# Reading the interface between a minibinder and ribosomal protein uL23

A phenylalanine near the end of the target chain lies where both helices of a 94-residue minibinder come to meet it. It belongs to uL23, a protein of the large subunit of the bacterial ribosome. Around it is a nonpolar patch, bordered by charged side chains and exposed backbone.

The target sequence: MSTIYDVLRRPVITEKSTYQAGKLNQYTFEVAPDATKTLVKDAVETLFDVDVVRVNIINVPAKRSRRARSRRLLVRKPGYKKAIVTLAEGQTIDAFEGVL

The starting binder: PGPQERMLRRLFAAEMRLYMQVVLFERWKQSLERELAQVEEEGADDAPRRIREYRHKLRATEQILENVHMLIARTKRKIARVAAGGTDSDDDDQ

Predicted structure:
């Protein structure tokens, strides 16, 4: 069972997530498979001292290599769960300043 | 509790959250380092691209850690100012 101390596995750092943080006040995290909206909300609020107004959970499917047809179904990237966390207006996660 | 005590309690709690963030981001950094080492050892055809991606993420994580340490330093300075402005005592004066 995940707790508020281990449900957030890593921040998602991409061009899209950087845009979301800068323009939409949204922060994206890879989360534990058993994560729920409530658990992620509680974790982000507790860890970063912010108010979360919405959490969207997305199950990202595993990726298989098309170029590995001779090997059949080669899994290049396992599936994972991510959470897009929207903060209350005017709030930011200061630790991510200049990064996201 | 008075206004000074409430402010100090909030600042100490904020400092504690920042130390927890250090622990979390250090763990994430270590995870990225382990994954990068695996990519380098495997030496697959796409290794140069993956190495660049991991190194970018590591630099980002290192910047986050620097930010958190700066926030800790700022919080410690706020604690010192509030303590000095609220009472004239420290534990040795009591």
């Amino acid at each position: 069972m995940s707790t508020i101390y281990d449900v957030l596995r890593r921040p998602v750092i991409t061009e899209k997530s950087t845009y979301q943080a800068g323009k939409l006040n949204q922060y994206t995290f890879e989360v534990a498979p058993d994560a729920t909206k409530t658990l992620v909300k509680d974790a982000v609020e507790t860890l970063f001292d912010v108010d979360v107004v919405r959490v969207n959970i997305i199950n990202v499917p595993a990726k298989r290599s098309r170029r590995a047809r001779s090997r059949r179904l080669l899994v290049r990237k396992p599936g994972y769960k991510k959470a897009i966390v929207t903060l209350a207006e005017g709030q930011t996660i200061d630790a991510f300043e200049g990064v996201l | 509790p008075g206004p000074q005590e409430r402010m100090l309690r909030r600042l100490f709690a904020a400092e504690m959250r920042l130390y927890m963030q250090v622990v979390l981001f250090e763990r994430w950094k270590q995870s990225l380092e382990r994954e990068l080492a695996q990519v380098e050892e495997e030496g697959a055809d796409d290794a140069p691209r993956r190495i660049r991606e991991y190194r970018h993420k590591l630099r980002a994580t290192e910047q986050i850690l620097e930010n958190v340490h700066m926030l800790i330093a700022r919080t410690k300075r706020k604690i010192a100012r509030v303590a000095a402005g609220g009472t004239d005592s420290d534990d040795d004066d009591q």

Each mutant below is compared with the parent sequence, meaning the best design up to that point. Both the structures and the effects, judged at the binding interface, are computer predictions rather than measurements.

## The aromatic contact on helix 1

The mutation W28G has a strongly negative predicted effect. In the parent, binder Trp28 lies across target Leu8, Arg9, Arg10 and Pro11 and hydrogen bonds to the backbone of Arg9. With glycine there, the binder cannot be placed reliably on the target. Losing the broad ring may be more than this particular sequence can absorb, so the parent stays.

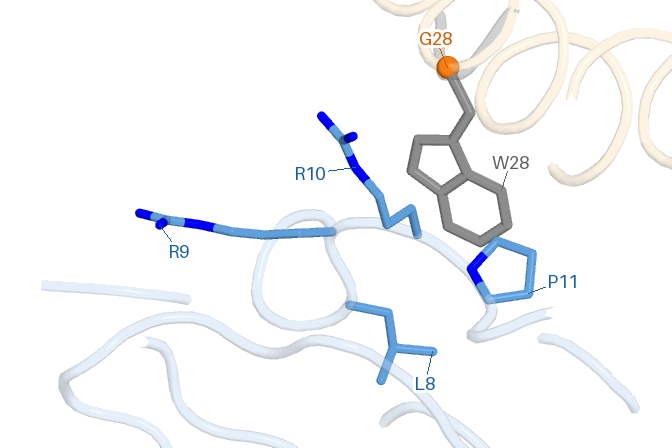
W28G laid onto the parent's pose, with the old side chain in gray, the new residue in orange, and target Leu8, Arg9, Arg10 and Pro11 in blue. Dashes in these pictures mark polar contacts in a single prediction; the text follows the consensus of the predictions, so the two can differ.

## Along helix 2

For R50Q, the predicted effect is neutral. Neither arginine nor glutamine at binder position 50 keeps a steady contact with the target here, which probably explains why removing the charge matters so little. Arg50 stays.

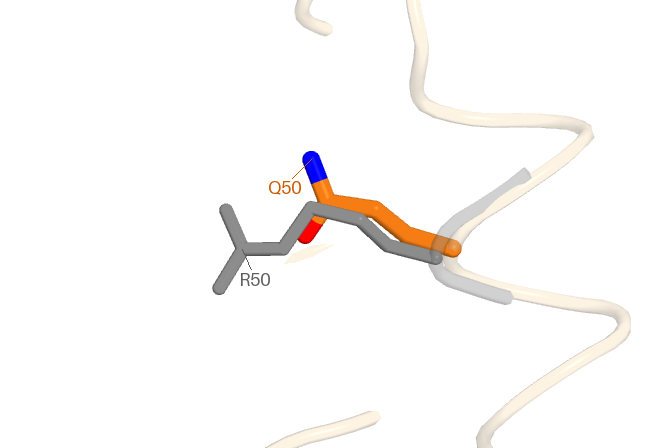
R50Q, with no target residue near enough to be drawn.

I64W gives a strongly negative predicted effect. Binder Ile64 nestles against target Ala95, Phe96 and Val99, whereas the tryptophan mutant has no dependable binding position. Both side chains are hydrophobic, so the likely problem is fitting a rigid double ring into a space suited to something smaller.

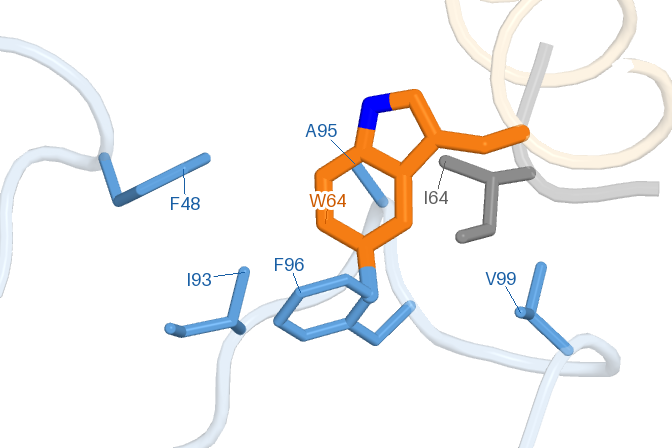
I64W among target Phe48, Ile93, Ala95, Phe96 and Val99.

## Around target Leu47 and Ala95

Together, Q21S and L71Y have a negative predicted effect. Binder Gln21, on helix 1, rests against target Leu47 and Phe48 and hydrogen bonds to the Leu47 backbone. The shorter serine loses that bond and only grazes those residues. On helix 2, binder Tyr71 keeps leucine's contact with target Asp94 and adds a hydrogen bond to Glu97. The loss at 21 may outweigh the addition at 71, though this mutant cannot separate them.

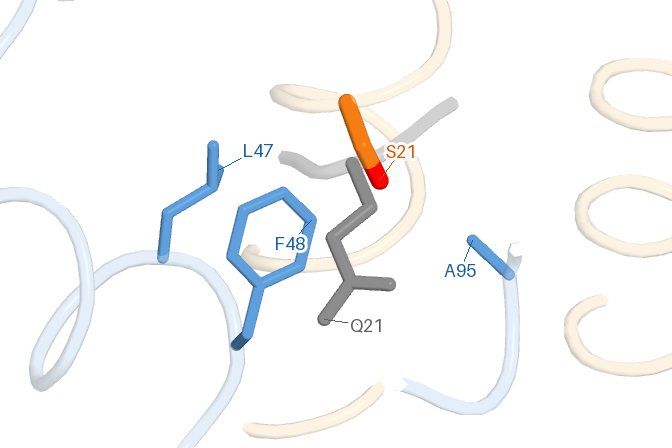
Q21S beside target Leu47, Phe48 and Ala95.

With V68D, the predicted effect is strongly negative. Binder Val68, on helix 2, touches the methyl group of target Ala95, and the aspartate mutant yields no trustworthy complex. A carboxylate is costly to pull away from water, and alanine offers no opposite charge in return, which could account for the result.

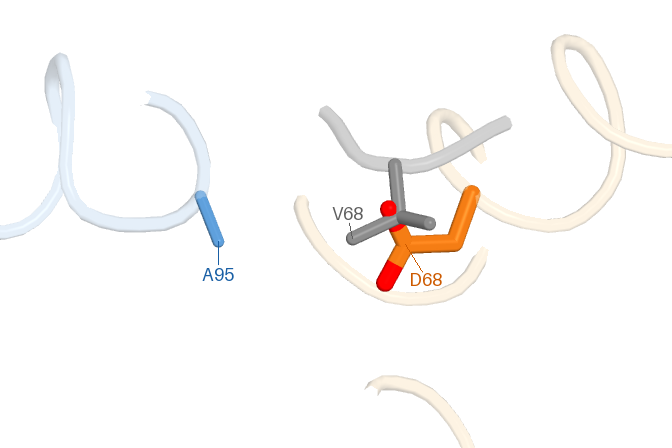
V68D next to target Ala95.

## The binder faces opposite Pro11 and Ala95

The predicted effect of W28M is strongly negative. Methionine is hydrophobic, but it lacks the flat ring that binder Trp28 spreads over target Leu8 through Pro11, as well as the ring NH that can donate a hydrogen bond. The mutant's placement is uncertain. In this parent, a flexible nonpolar chain is apparently no substitute.

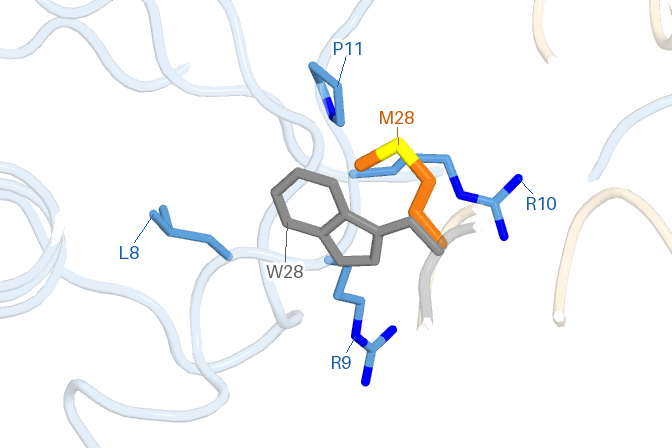
W28M superimposed on the parent's pose, with target Leu8, Arg9, Arg10 and Pro11.

V68W also produces a strongly negative predicted effect. The compact contact between binder Val68 and target Ala95 gives way to a complex that cannot be modelled with confidence. No charge is introduced this time, so excess bulk is the more plausible cause.

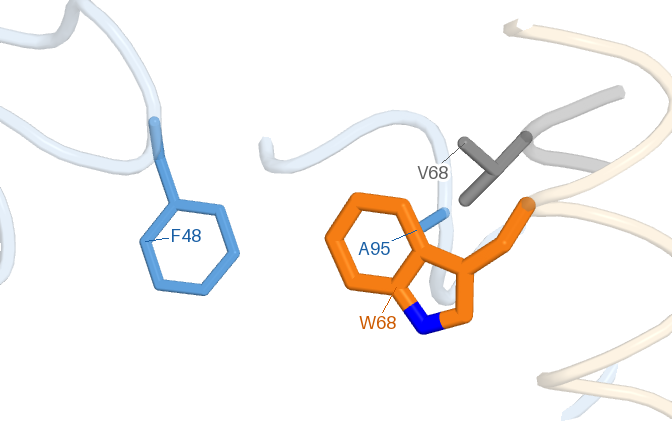
V68W near target Phe48 and Ala95.

At the same position, V68E is strongly negative in its predicted effect. Glutamate reaches farther than aspartate and generally suits a helix better, yet the binder again finds no convincing position. That both acids fare badly suggests that the surface at target Ala95 disfavors a negative charge.

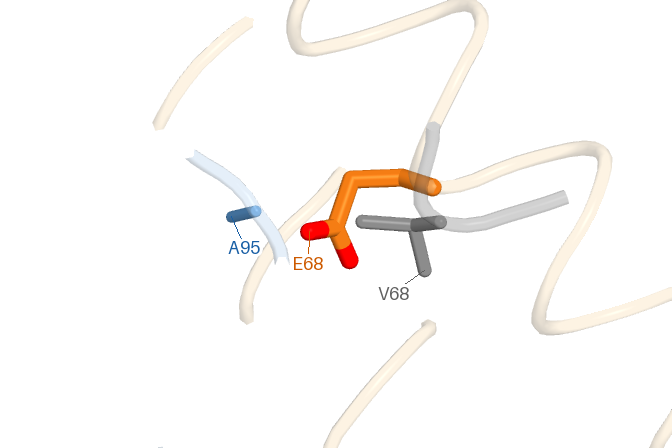
V68E facing target Ala95.

## Near target Tyr5 and Ile13

R27K carries a strongly negative predicted effect. Binder Arg27, on helix 1, hydrogen bonds to the backbone of target Tyr5, and with lysine the docking becomes unreliable. Since the positive charge is preserved, arginine's longer reach and flat array of hydrogen bond donors are probably what matter.

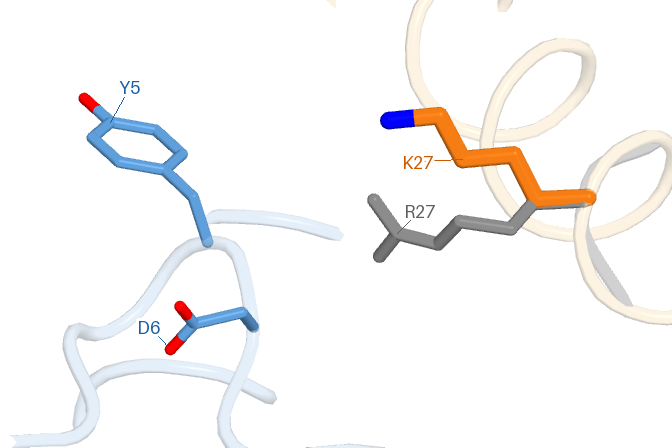
R27K overlaid on the parent's pose, beside target Tyr5 and Asp6.

For K57Q, the predicted effect is positive. Binder Lys57, on helix 2, has no lasting target contact, while glutamine just brushes target Ile13. Elsewhere, binder Leu32 now meets target Arg10, and binder Arg49 comes near the like charge of target Lys63. An uncharged side chain may be easier to accommodate beside isoleucine, though so faint a contact is only a partial explanation. This mutant becomes the parent sequence.

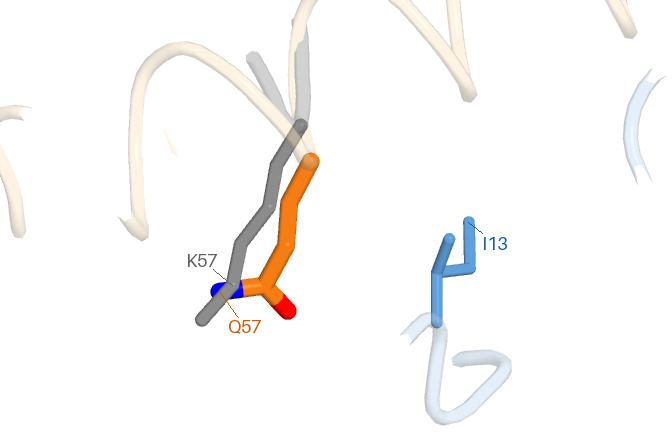
K57Q alongside target Ile13.

Combining M20L with A60F has a neutral predicted effect. On helix 1, binder Leu20 touches target Tyr5 and Leu47, just as methionine does. On helix 2, binder Phe60 keeps alanine's contact with target Ile13 and extends to Val99. Meanwhile, binder Trp28 loses its packing against target Leu8 and Arg9 and its bond to the Arg9 backbone. The gains and losses may cancel, and neither mutation is kept.

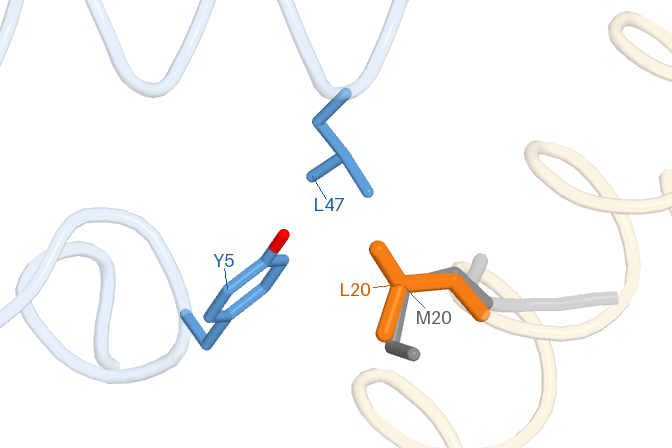
M20L with target Tyr5 and Leu47.

Pairing W28G with A60L has a positive predicted effect. Binder Gly28 only skims target Arg9 and Arg10, giving up tryptophan's broad packing and its hydrogen bonds to the Leu8 and Arg9 backbone. Binder Leu60 reaches target Val99 as well as Ile13. Other contacts appear too: binder Leu24 meets target Leu8 and Arg9, and binder Phe25 meets target Ala95.

Removing the ring may let helix 1 settle differently, but this mutant alone cannot assign the credit. W28G now has different company than it had in the starting binder, namely Gln57 and Leu60. Both new mutations enter the parent sequence.

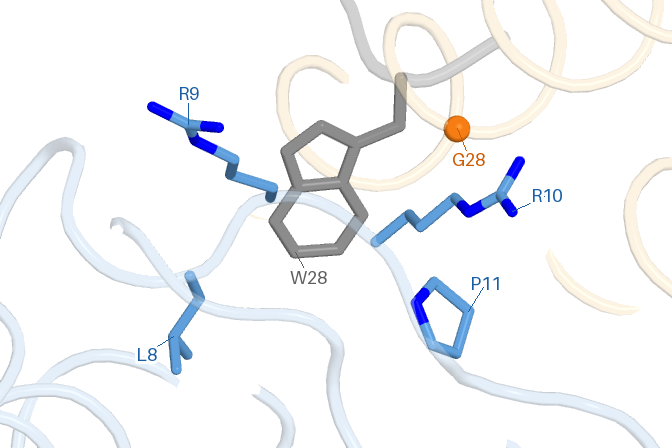
W28G opposite target Leu8, Arg9, Arg10 and Pro11.

## The middle of helix 1

The predicted effect of Q21I is strongly negative. Binder Ile21 still lies against target Leu47 and Phe48, but it cannot make glutamine's hydrogen bond to the Leu47 backbone. Binder Phe25 also loses target Phe48 and Ala95. New contacts, from binder Arg17 to target Leu47 and from binder Leu24 to target Arg10 and Pro11, do not compensate. Even a hydrophobic target residue has a polar backbone, and glutamine seems to suit this spot by engaging both parts.

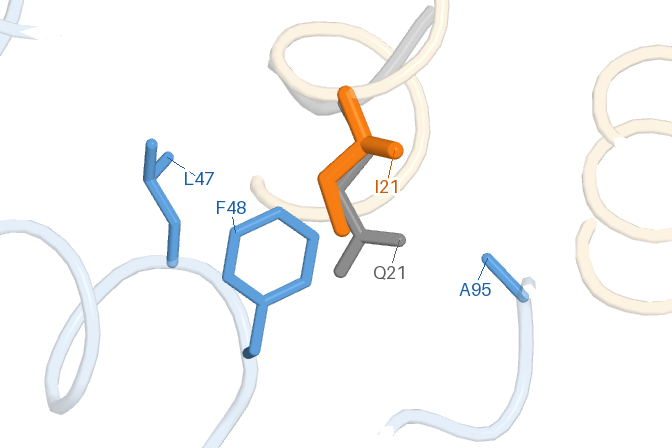
Q21I beside target Leu47, Phe48 and Ala95.

L24F and Q57M together are neutral in predicted effect. Binder Leu24 contacts target Leu8 and Arg9, and phenylalanine extends that footprint to Arg10, Pro11, Phe29, Leu47 and Phe48. Binder Met57 sits more fully against target Ile13, and binder Gln63 picks up target Val99. The contacts do not explain why all this added packing brings no benefit. The parent is unchanged.

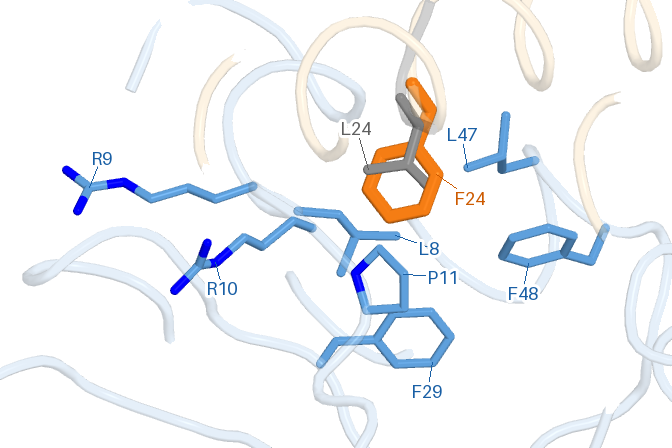
L24F surrounded by target Leu8 through Pro11, Phe29, Leu47 and Phe48.

## The target surface from Ala95 to Val99

A mutant with Q21L and I64W shows a strongly negative predicted effect. It has no reliable bound arrangement. Leucine removes the amide that binder Gln21 offers to the target Leu47 backbone, while tryptophan probably crowds the place of binder Ile64 against target Ala95, Phe96 and Val99. I64W alone is very damaging in the starting binder and may suffice here, leaving the share of Q21L unknown.

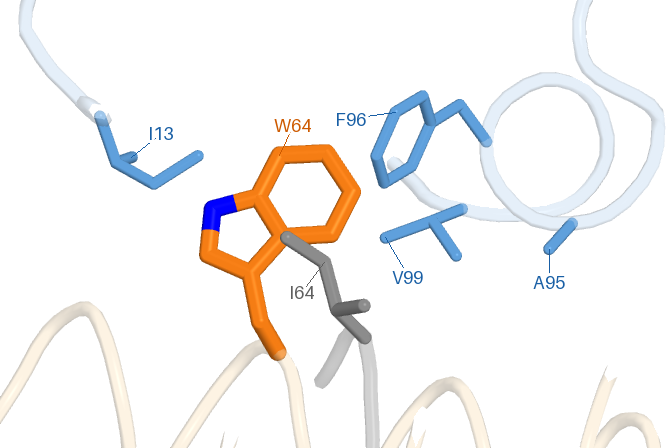
I64W with target Ile13, Ala95, Phe96 and Val99.

For I64V with V68L, the predicted effect is neutral. The smaller binder Val64 still reaches target Ala95, Phe96 and Val99, and the larger binder Leu68 still meets Ala95. Binder Leu24 gains target Arg10, Pro11 and Phe29, while binder Phe25 loses target Ala95. Modest aliphatic changes appear tolerable, at least as a pair, but they are not carried forward.

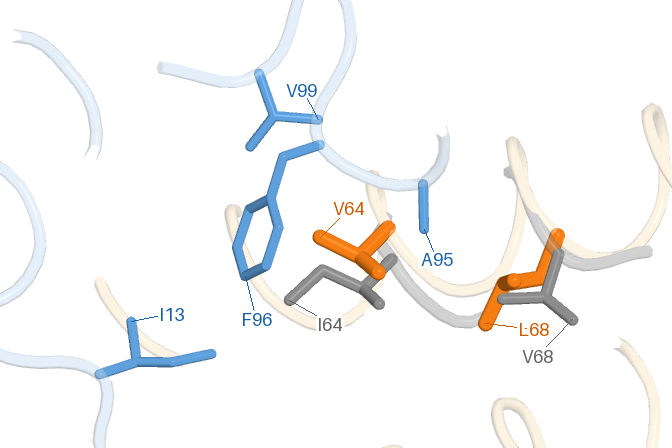
I64V and V68L near target Ile13, Ala95, Phe96 and Val99.

N67Y brings a strongly negative predicted effect. Binder Asn67, on helix 2, leans on target Ala95 and hydrogen bonds to the backbone of Ala95 and Glu97. The tyrosine mutant cannot be positioned with any certainty. A long aromatic side chain is unlikely to reproduce the close geometry of that small amide.

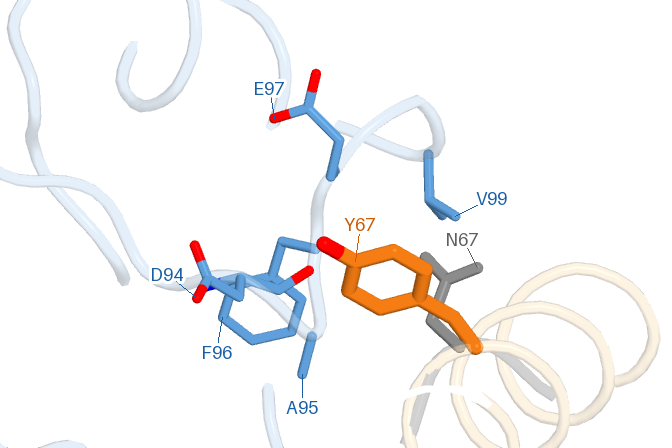
N67Y laid onto the parent's pose, with target Asp94, Ala95, Phe96, Glu97 and Val99.

With I64L, the predicted effect is neutral. Binder Leu64 retains target Phe96 and Val99 but loses Ala95, as does binder Val68. Leucine has isoleucine's volume with different branching, and it seems to cover enough of the nonpolar patch. The parent keeps Ile64.

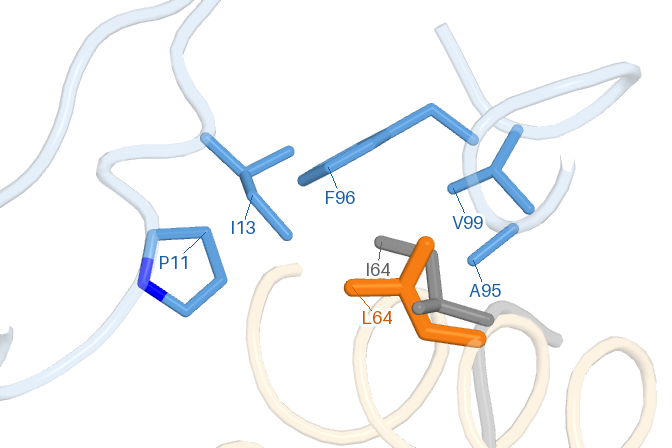
I64L among target Pro11, Ile13, Ala95, Phe96 and Val99.

L60A, which restores the starting residue, has a positive predicted effect. Binder Ala60 gives up target Val99 but still touches Ile13. Its neighbors fill in, with binder Gln57 settling against target Ile13 and binder Gln63 against target Val99. The smaller side chain may allow this stretch of helix 2 to fit more closely. The mutation is kept.

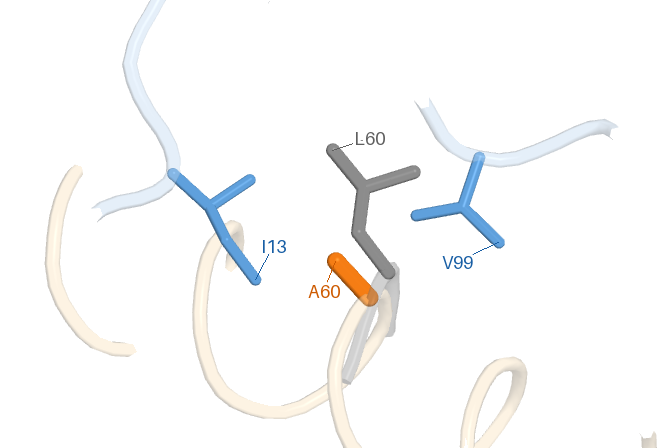
L60A beside target Ile13 and Val99.

## The whole interface

The best design of the series is this last mutant: PGPQERMLRRLFAAEMRLYMQVVLFERGKQSLERELAQVEEEGADDAPRRIREYRHQLRATEQILENVHMLIARTKRKIARVAAGGTDSDDDDQ

It differs from the start only by W28G and K57Q, yet its predicted effect is strongly positive overall, and its interface is modelled with confidence. The loop between the helices also takes part: binder Gly43 and Asp45 form backbone hydrogen bonds with target Ala68 and Arg66, respectively, and binder Asp46 makes a salt bridge with target Arg76.

Restoring Ala60 also isolates W28G. The mutation is favorable alongside Gln57, although it is strongly unfavorable alongside Lys57. The contacts leave that dependence unexplained, but it shows that a verdict on a mutation may hold only for the parent in which it is made.

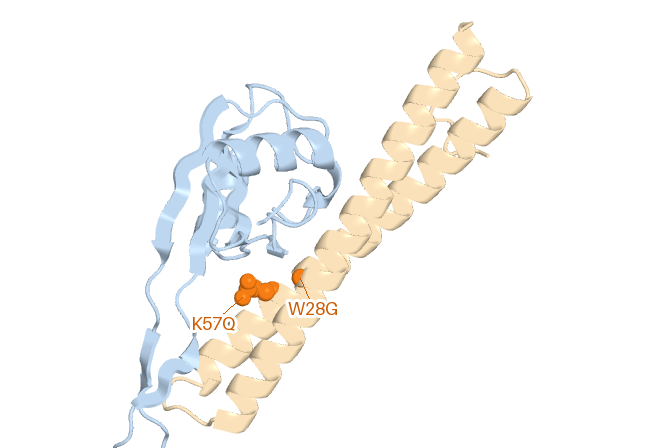
The final complex, with the target in pale blue, the binder in pale orange and the changes from the start, W28G and K57Q, as orange spheres.

## What uL23 wants from a binder

The predictions favor polar side chains shaped to reach the target's backbone: binder Gln21 for target Leu47, binder Arg27 for target Tyr5, and binder Asn67 for target Ala95 and Glu97. They disfavor isoleucine at 21, tyrosine at 67 and even lysine at 27.

Against the target's Ala95, Phe96 and Val99 patch, they favor medium-sized aliphatic residues at binder positions 64 and 68, with some freedom among valine, isoleucine and leucine. Tryptophan at either position and acids at 68 are the things to avoid.

Near target Ile13, the preferred binder residues are Gln57 and a small Ala60, and in that setting glycine is favored over tryptophan at 28. Extra bulk at binder position 24 or 60 adds contacts without a demonstrated advantage of its own. On this surface, the predictions favor a close fit and well-placed hydrogen bonds over larger side chains.